Q: The target is a bacterial glyoxalase/bleomycin resistance protein/dioxygenase.

Target sequence: MIDHVSIKVKDVEQAKAFYEAALAPLGYVKGIEYPGGMQLLVEGEPGDVWVAPLPEGAEAVPTHLALRAADAAAVAAFYEAALAAGGTDNGAPGPRDYHPGYYAAFVYDPEGNNIEAVIHDWSE

Starting minibinder: DDDGNTTTVTQTLEVGETVTTVATARGRTITLTTTRIGDNTYTVVIEDDRGRPFEDIAVLESDSVTFTFSQR

Computed backbone of the complex, before any changes:
């Protein structure tokens, strides 16, 4: 399982605001925060998400991160929160043809990382 | 310190100095090791009691780094 992941960004304060708002419907809460970094976590679970600065001179490569949601309502809440926090639409909440029960939403963060909330057991 | 389930730690450093502070958050012991490597540049090592460090570089115009811990 993933122990933690770092999302490297050019504008750390903008990304802190985006991820705190966007991941809250998925159960994430703020953990450790300092100038230049922030931890988001789900109590009692591994897989912490860190917001951290992209090293000076480094070139950003857009990343895709998919996070499990509790249900379709949480997928929809993620989508609305991420858009309200300055994200860009990349796929409204809905079923996908990838496999039966796939229900997801996609939002680009302000720096072009593709963030997804997903469930695999959706039914009408 | 504790105000609405948050705790803060502030480290004040001269350039070239390393400071280590131990805090408790969410039932874990957290070790903060910070080195000021330039006027506005700090290395930060955050380690929990399971021994897996997270390392980062902070950039700020201050002689101090403040860490905020949510207890919930």
């Amino acid at each position: 399982m993933i122990d933690h992941v770092s999302i490297k960004v050019k504008d750390v304060e903008q990304a802190k605001a985006f991820y705190e708002a966007a991941l809250a419907p998925l159960g994430y809460v703020k953990g450790i925060e300092y100038p230049g970094g922030m931890q988001l976590l789900v109590e009692g679970e591994p897989g912490d998400v860190w917001v951290a600065p992209l090293p000076e001179g480094a070139e950003a490569v857009p990343t895709h991160l998919a996070l499990r949601a509790a249900d379709a309502a949480a997928v929809a809440a993620f989508y609305e929160a991420a858009l309200a926090a300055g994200g860009t639409d990349n796929g409204a909440p809905g079923p996908r043809d990838y496999h039966p029960g796939y229900y997801a939403a996609f939002v680009y963060d302000p720096e072009g990382n593709n963030i997804e909330a997903v469930i695999h057991d959706w039914s009408e | 310190d504790d105000d609405g389930n948050t705790t803060t730690v502030t480290q004040t450093l001269e350039v070239g100095e390393t400071v280590t502070t131990v805090a408790t958050a969410r039932g874990r012991t957290i070790t903060l090791t910070t080195t000021r490597i330039g006027d506005n540049t700090y290395t930060v090592v955050i380690e929990d009691d399971r021994g897996r460090p997270f390392e980062d570089i902070a950039v700020l115009e201050s002689d101090s780094v403040t860490f905020t811990f949510s207890q919930r």

A: All structures and effects here are computed rather than measured, with each outcome resting on a structure prediction model's interface score.

Q: What does F54M+Q71L do?

A: Binder Phe54 rests against target Trp50, while binder Gln71 has no consistent contact. The variant is inferior by the score. It has no reliably predicted pose, and neither substitution can be blamed alone.

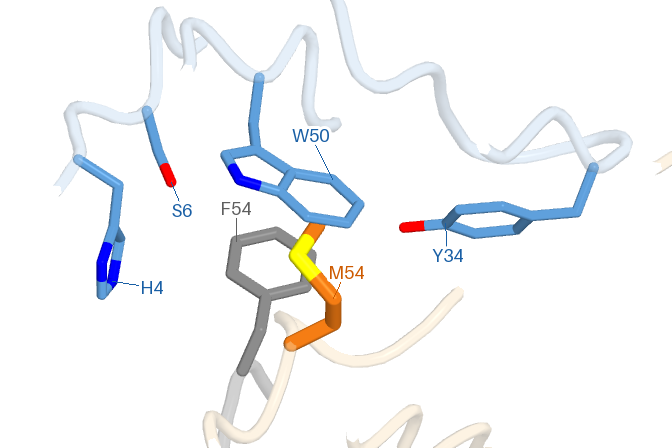
F54M near target His4, Ser6, Tyr34 and Trp50, with the old side chain gray, the new one orange and target residues blue. Each close-up shows one of several predicted models, with close polar atoms joined by dashes; some don't hold up in repeat predictions, and the text doesn't count them.

Q: And F67V+T68H?

A: In the binder's sixth strand, Phe67 touches target Tyr34, and Thr68 forms a backbone hydrogen bond with target Glu33. By the score, this pair is inferior. Its placement is too uncertain to show why.

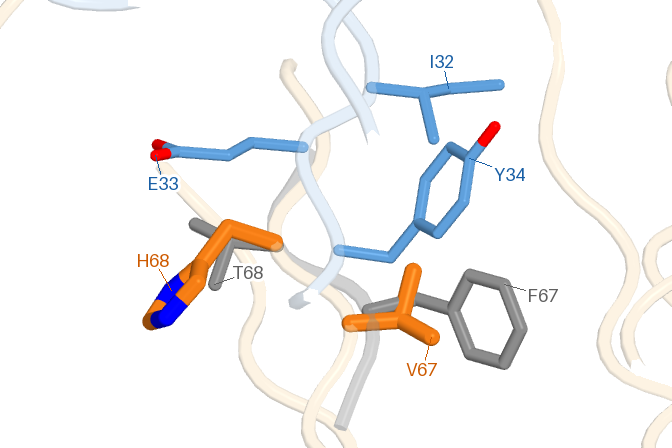
F67V+T68H beside target Ile32, Glu33 and Tyr34.

Q: What about I57V+F69A?

A: Binder Ile57 grazes target Gly36 and Pro53, and binder Phe69 lies against target Ile32. The result is inferior, with no dependable pose. Alanine may be too small to cover Ile32, though its effect is not isolated.

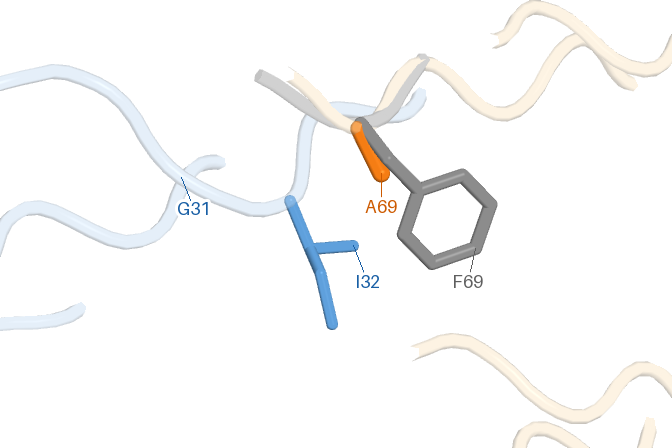
F69A beside target Gly31 and Ile32.

Q: How does A58I fare?

A: Ala58, in the binder's fifth strand, contacts target Tyr34. Isoleucine is superior by the score and enters the parent sequence. It keeps that contact and reaches target Gly36, probably filling space that alanine leaves empty. Binder Arg26 also gains a hydrogen bond to the backbone of target Lys30.

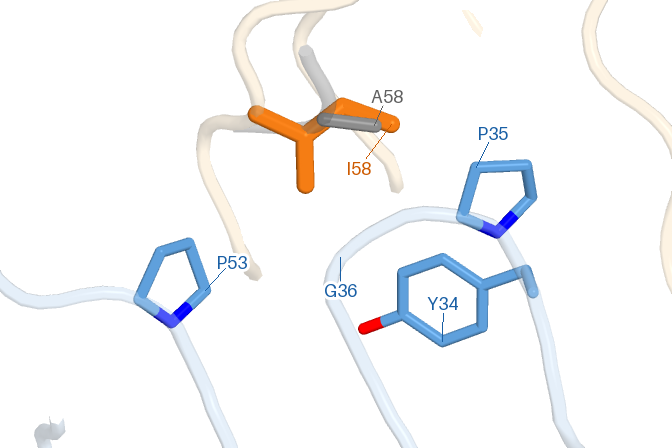
A58I among target Tyr34, Pro35, Gly36 and Pro53.

Q: What happens with F54I?

A: This replaces the fifth-strand ring that meets target Trp50. The variant is far inferior and cannot be placed with confidence. A flat aromatic side chain plausibly fits the tryptophan better than a branched one.

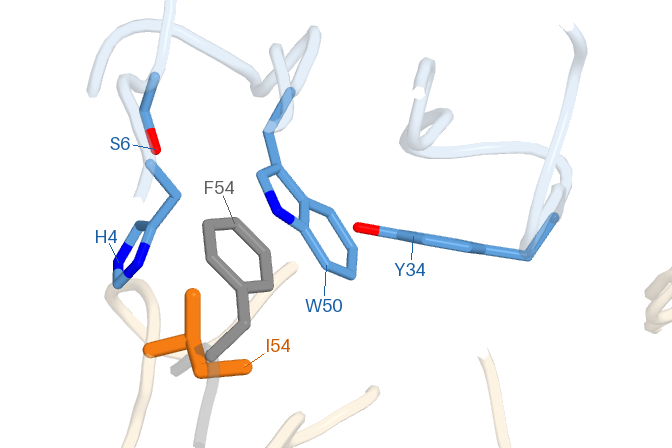
F54I near target His4, Ser6, Tyr34 and Trp50.

Q: And I46Q+F67I?

A: Ile46, in the binder's fourth strand, touches target Ile32, Tyr34 and Trp50, and binder Phe67 shares Tyr34. The score rates the pair inferior, and no trustworthy pose emerges. Either a polar amide in this hydrophobic patch or the missing ring could be responsible.

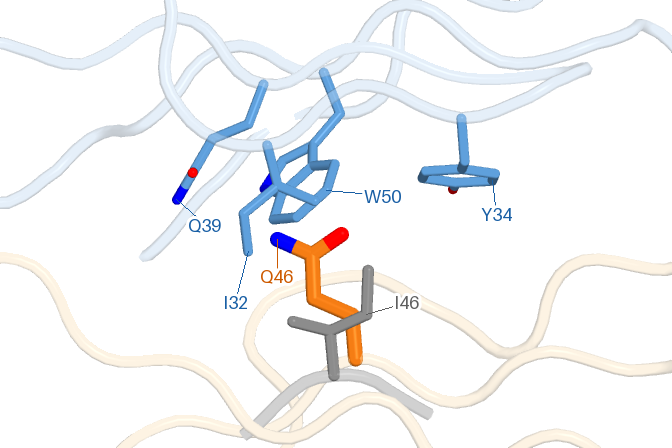
I46Q laid onto the parent's pose, with target Ile32, Tyr34, Gln39 and Trp50.

Q: What does I57E+S70N do?

A: Binder Ile57 now only brushes target Pro53, while binder Ser70 pairs backbones with target Gly31. This variant is far superior by the score and becomes the parent sequence.

Asn70 keeps the backbone bond and adds contact with target Lys30, while Glu57 has no steady partner. Binder Ile30, Val44 and Arg52 gain contacts with target Ile32, Tyr34 and Asp3, respectively, though binder Ile58 loses target Gly36. Asparagine's longer reach may help, as may a charge at a position that hardly meets the target, but the trial does not separate them.

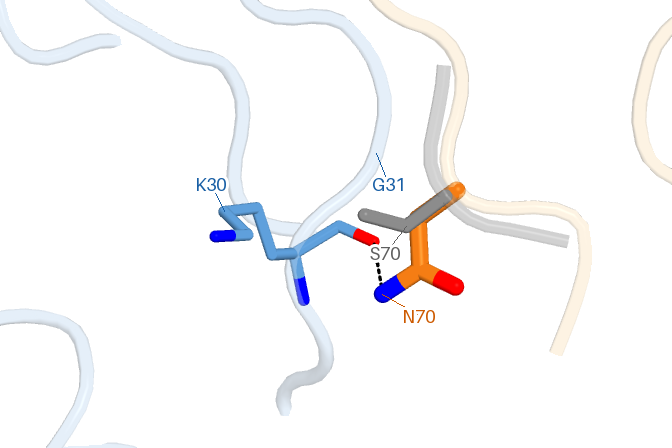
S70N beside target Lys30 and Gly31.

Q: What about T68N?

A: Binder Thr68 pairs backbones with target Glu33. Asparagine proves inferior. The bond survives, but binder Arg26 loses its packing against target Glu43. Threonine branches at its beta carbon, which favors strands, so asparagine may support this strand less well.

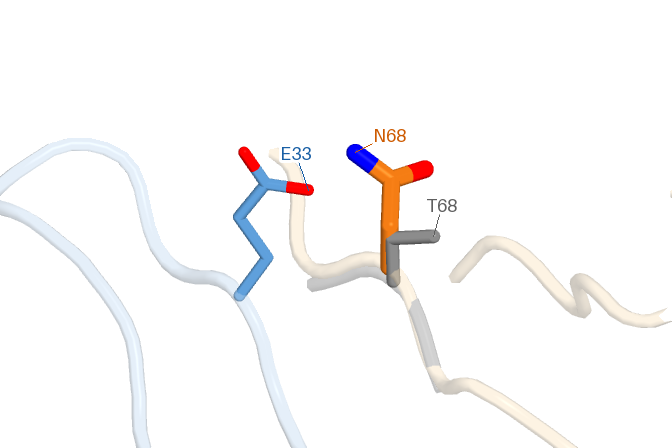
T68N beside target Glu33.

Q: How does F54I fare in this parent sequence?

A: Binder Phe54 now touches both target Tyr34 and Trp50. The substitution is again far inferior, without a reliable pose. The same result in two backgrounds suggests that hydrophobicity alone cannot replace the ring.

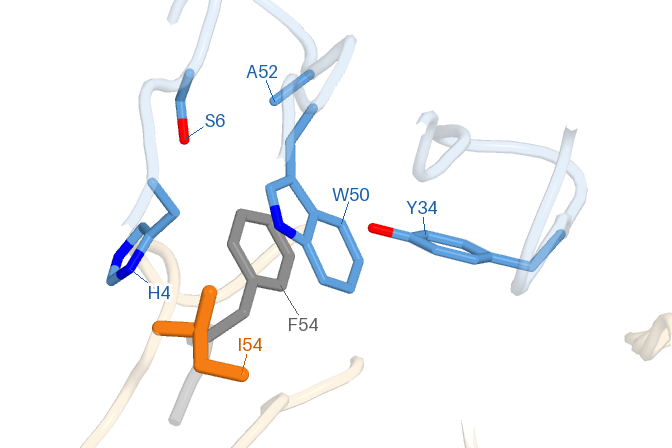
F54I near target His4, Ser6, Tyr34, Trp50 and Ala52.

Q: And F67N?

A: Binder Phe67 leans on target Tyr34. By the score, the variant is inferior. Asn67 only skims target Glu33, Tyr34 and Pro35, while binder Ile46 loses Tyr34 and binder Phe69 loses target Ile32. New contacts from binder Arg26 to target Val29 and Leu41, and from binder Ile58 to target Gly36, apparently do not compensate. A preference for a ring here would also fit the paired trials with valine and isoleucine.

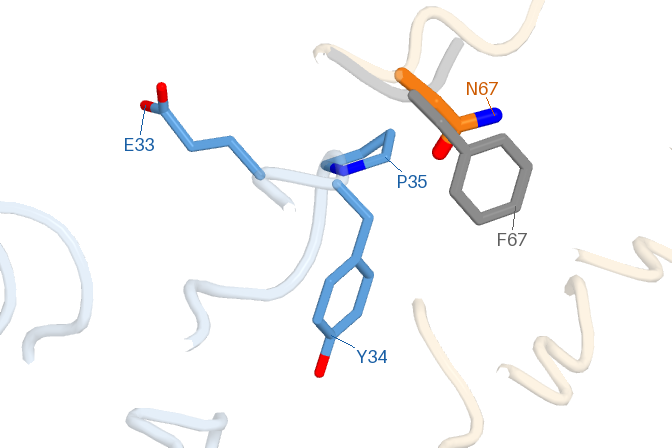
F67N beside target Glu33, Tyr34 and Pro35.

Q: What happens with D56F?

A: Asp56, in the binder's fifth strand, forms a salt bridge with target Lys8 and both touches and hydrogen-bonds to target Tyr34. Phenylalanine is inferior by the score. It retains only the Tyr34 packing, so the lost polar bonds are the likely cost. Binder Arg26, Ile30 and Val44 also lose their links to target Lys30, Ile32 and Tyr34, respectively.

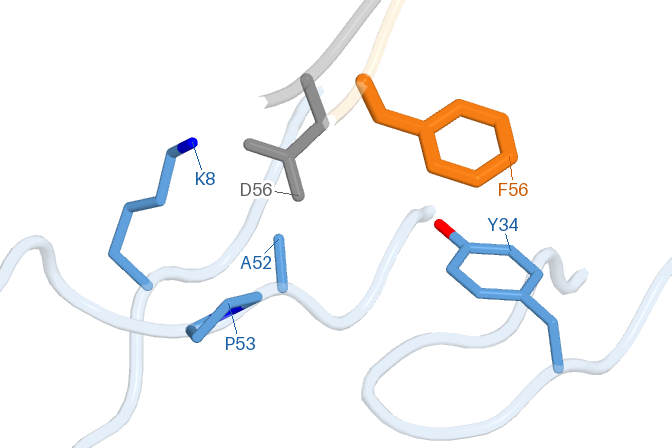
D56F among target Lys8, Tyr34, Ala52 and Pro53.

Q: What about T66I?

A: Thr66, in the binder's sixth strand, makes only glancing contact with target Glu33, Tyr34 and Pro35. The substitution comes out inferior. Isoleucine touches them just as lightly, so the contacts do not explain it.

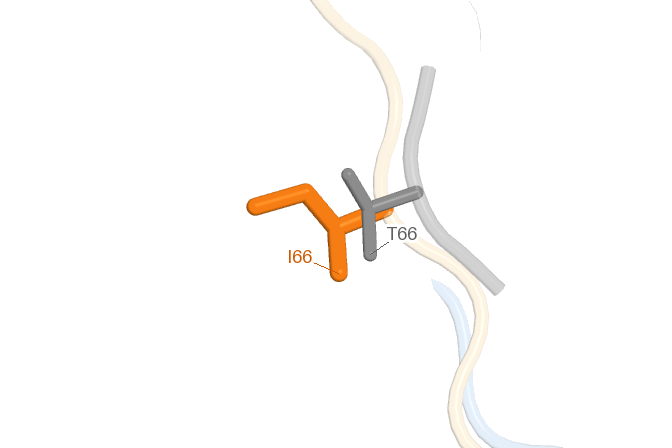
T66I, with no target residue close enough to be drawn.

Q: And F69L?

A: Binder Phe69 sits against target Ile32. Leucine is superior by the score and joins the parent sequence. It keeps that contact, while binder Arg26, Thr68 and Asn70 gain packing against target Leu41, Glu33 and Gly31, respectively. Leucine may let the strands settle closer while still covering Ile32, which alanine probably cannot do.

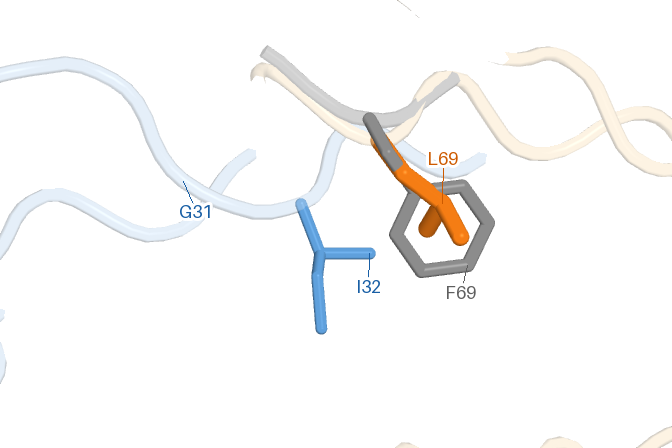
F69L beside target Gly31 and Ile32.

Q: What does T68I do?

A: Binder Thr68 now has both packing and a backbone bond with target Glu33. The variant is about level by the score, so threonine stays. Isoleucine preserves both interactions. Taken with T68N, this suggests that beta branching matters more than the hydroxyl.

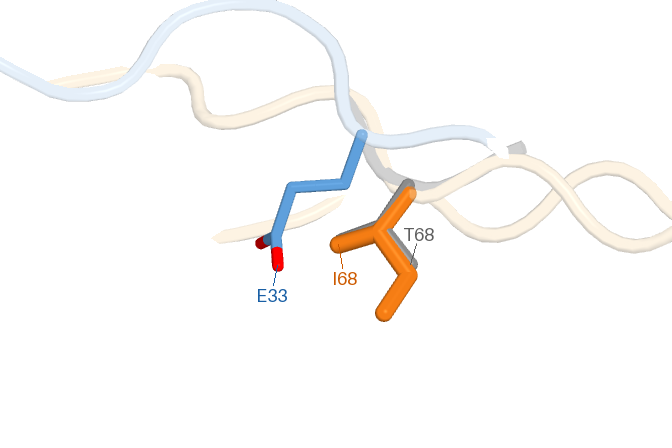
T68I beside target Glu33.

Q: How does I46F fare?

A: Binder Ile46 nestles among target Ile32, Tyr34 and Trp50. The score marks phenylalanine as inferior. It reaches all three, but binder Arg26, Ile30 and Thr68 lose packing against target Leu41, Ile32 and Glu33, respectively. The larger side chain may push neighboring parts of the interface apart.

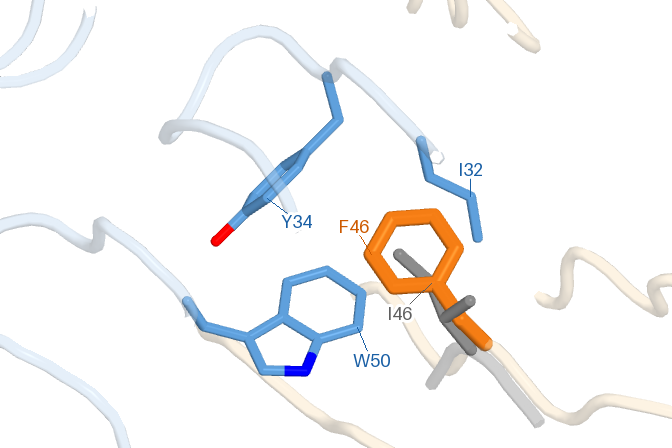
I46F among target Ile32, Tyr34 and Trp50.

Q: And L60K?

A: Leu60, in a binder loop, touches target Pro35. Lysine is inferior here. It still meets the proline, but binder Arg26 loses target Leu41, and binder Asn70 loses a hydrogen bond to target Glu33. A charged side chain is probably a poorer partner for the nonpolar ring.

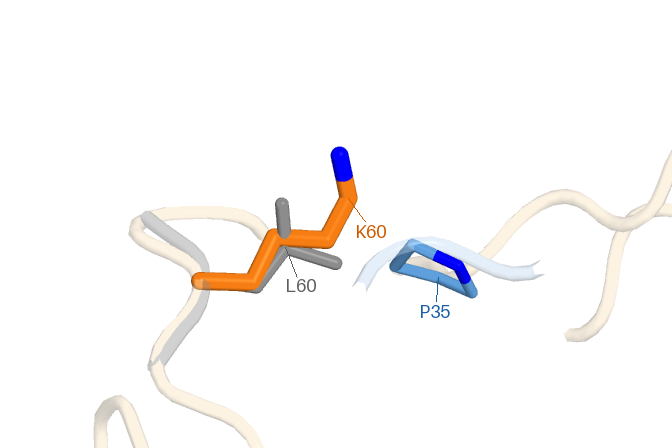
L60K beside target Pro35.

Q: What about I30W?

A: Ile30, in the binder's third strand, contacts target Ile32. This variant is inferior by the score. Trp30 keeps Ile32, touches target Gly31 and hydrogen-bonds to target Gln39, and binder Leu32 and Phe67 also reach target Ile32. However, binder Asp48 now lies near the target's own Asp48, and binder Arg26 and Asn70 lose packing against target Leu41 and Gly31, respectively. Repulsion and disturbed packing may outweigh the additions.

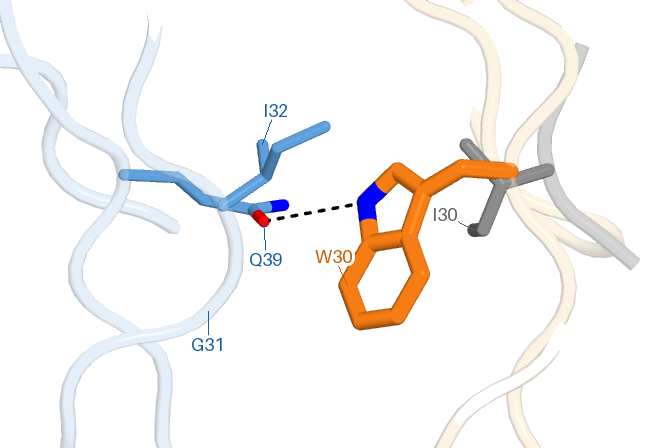
I30W near target Gly31, Ile32 and Gln39.

Q: Which design ranks highest overall?

A: The one carrying I57E+A58I+F69L+S70N. It is far superior to the start by the score, and its interface is confidently predicted.

Final sequence: DDDGNTTTVTQTLEVGETVTTVATARGRTITLTTTRIGDNTYTVVIEDDRGRPFEDEIVLESDSVTFTLNQR

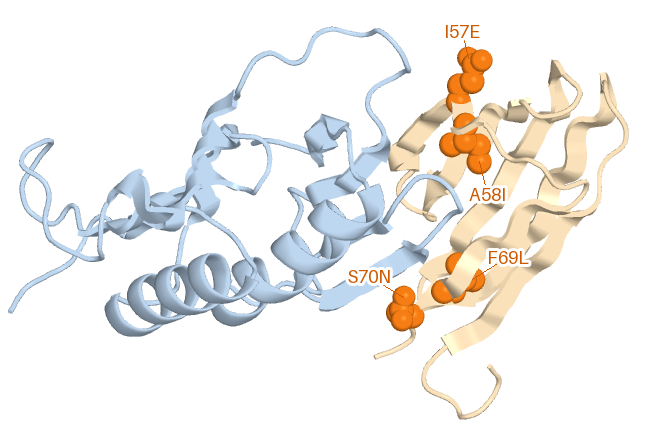
The final complex, with the target pale blue, the binder pale orange and side chains that differ from the start as orange spheres.

Q: What does this target want from a binder?

A: The predictions favor a closely fitted hydrophobic surface over target Ile32, Tyr34, Pro35 and Trp50. On the binder, that means aromatic rings at 54 and 67, isoleucine at 30, 46 and 58, and leucine at 60 and 69.

They also favor a binder strand pairing with target Gly31 and Glu33, with a beta-branched residue at 68. Binder Asn70 and Glu57 are supported only as a pair. Around this core, binder Asp56, Arg26 and Arg52 form modelled salt bridges with target Lys8, Glu43 and Asp48, respectively, though only Asp56 is tested by substitution.

The predictions argue against removing the Phe54 ring above all, and also against putting polar groups on the hydrophobic patch, trading Asp56's bonds for bulk, or placing large aromatics at binder positions 30 and 46.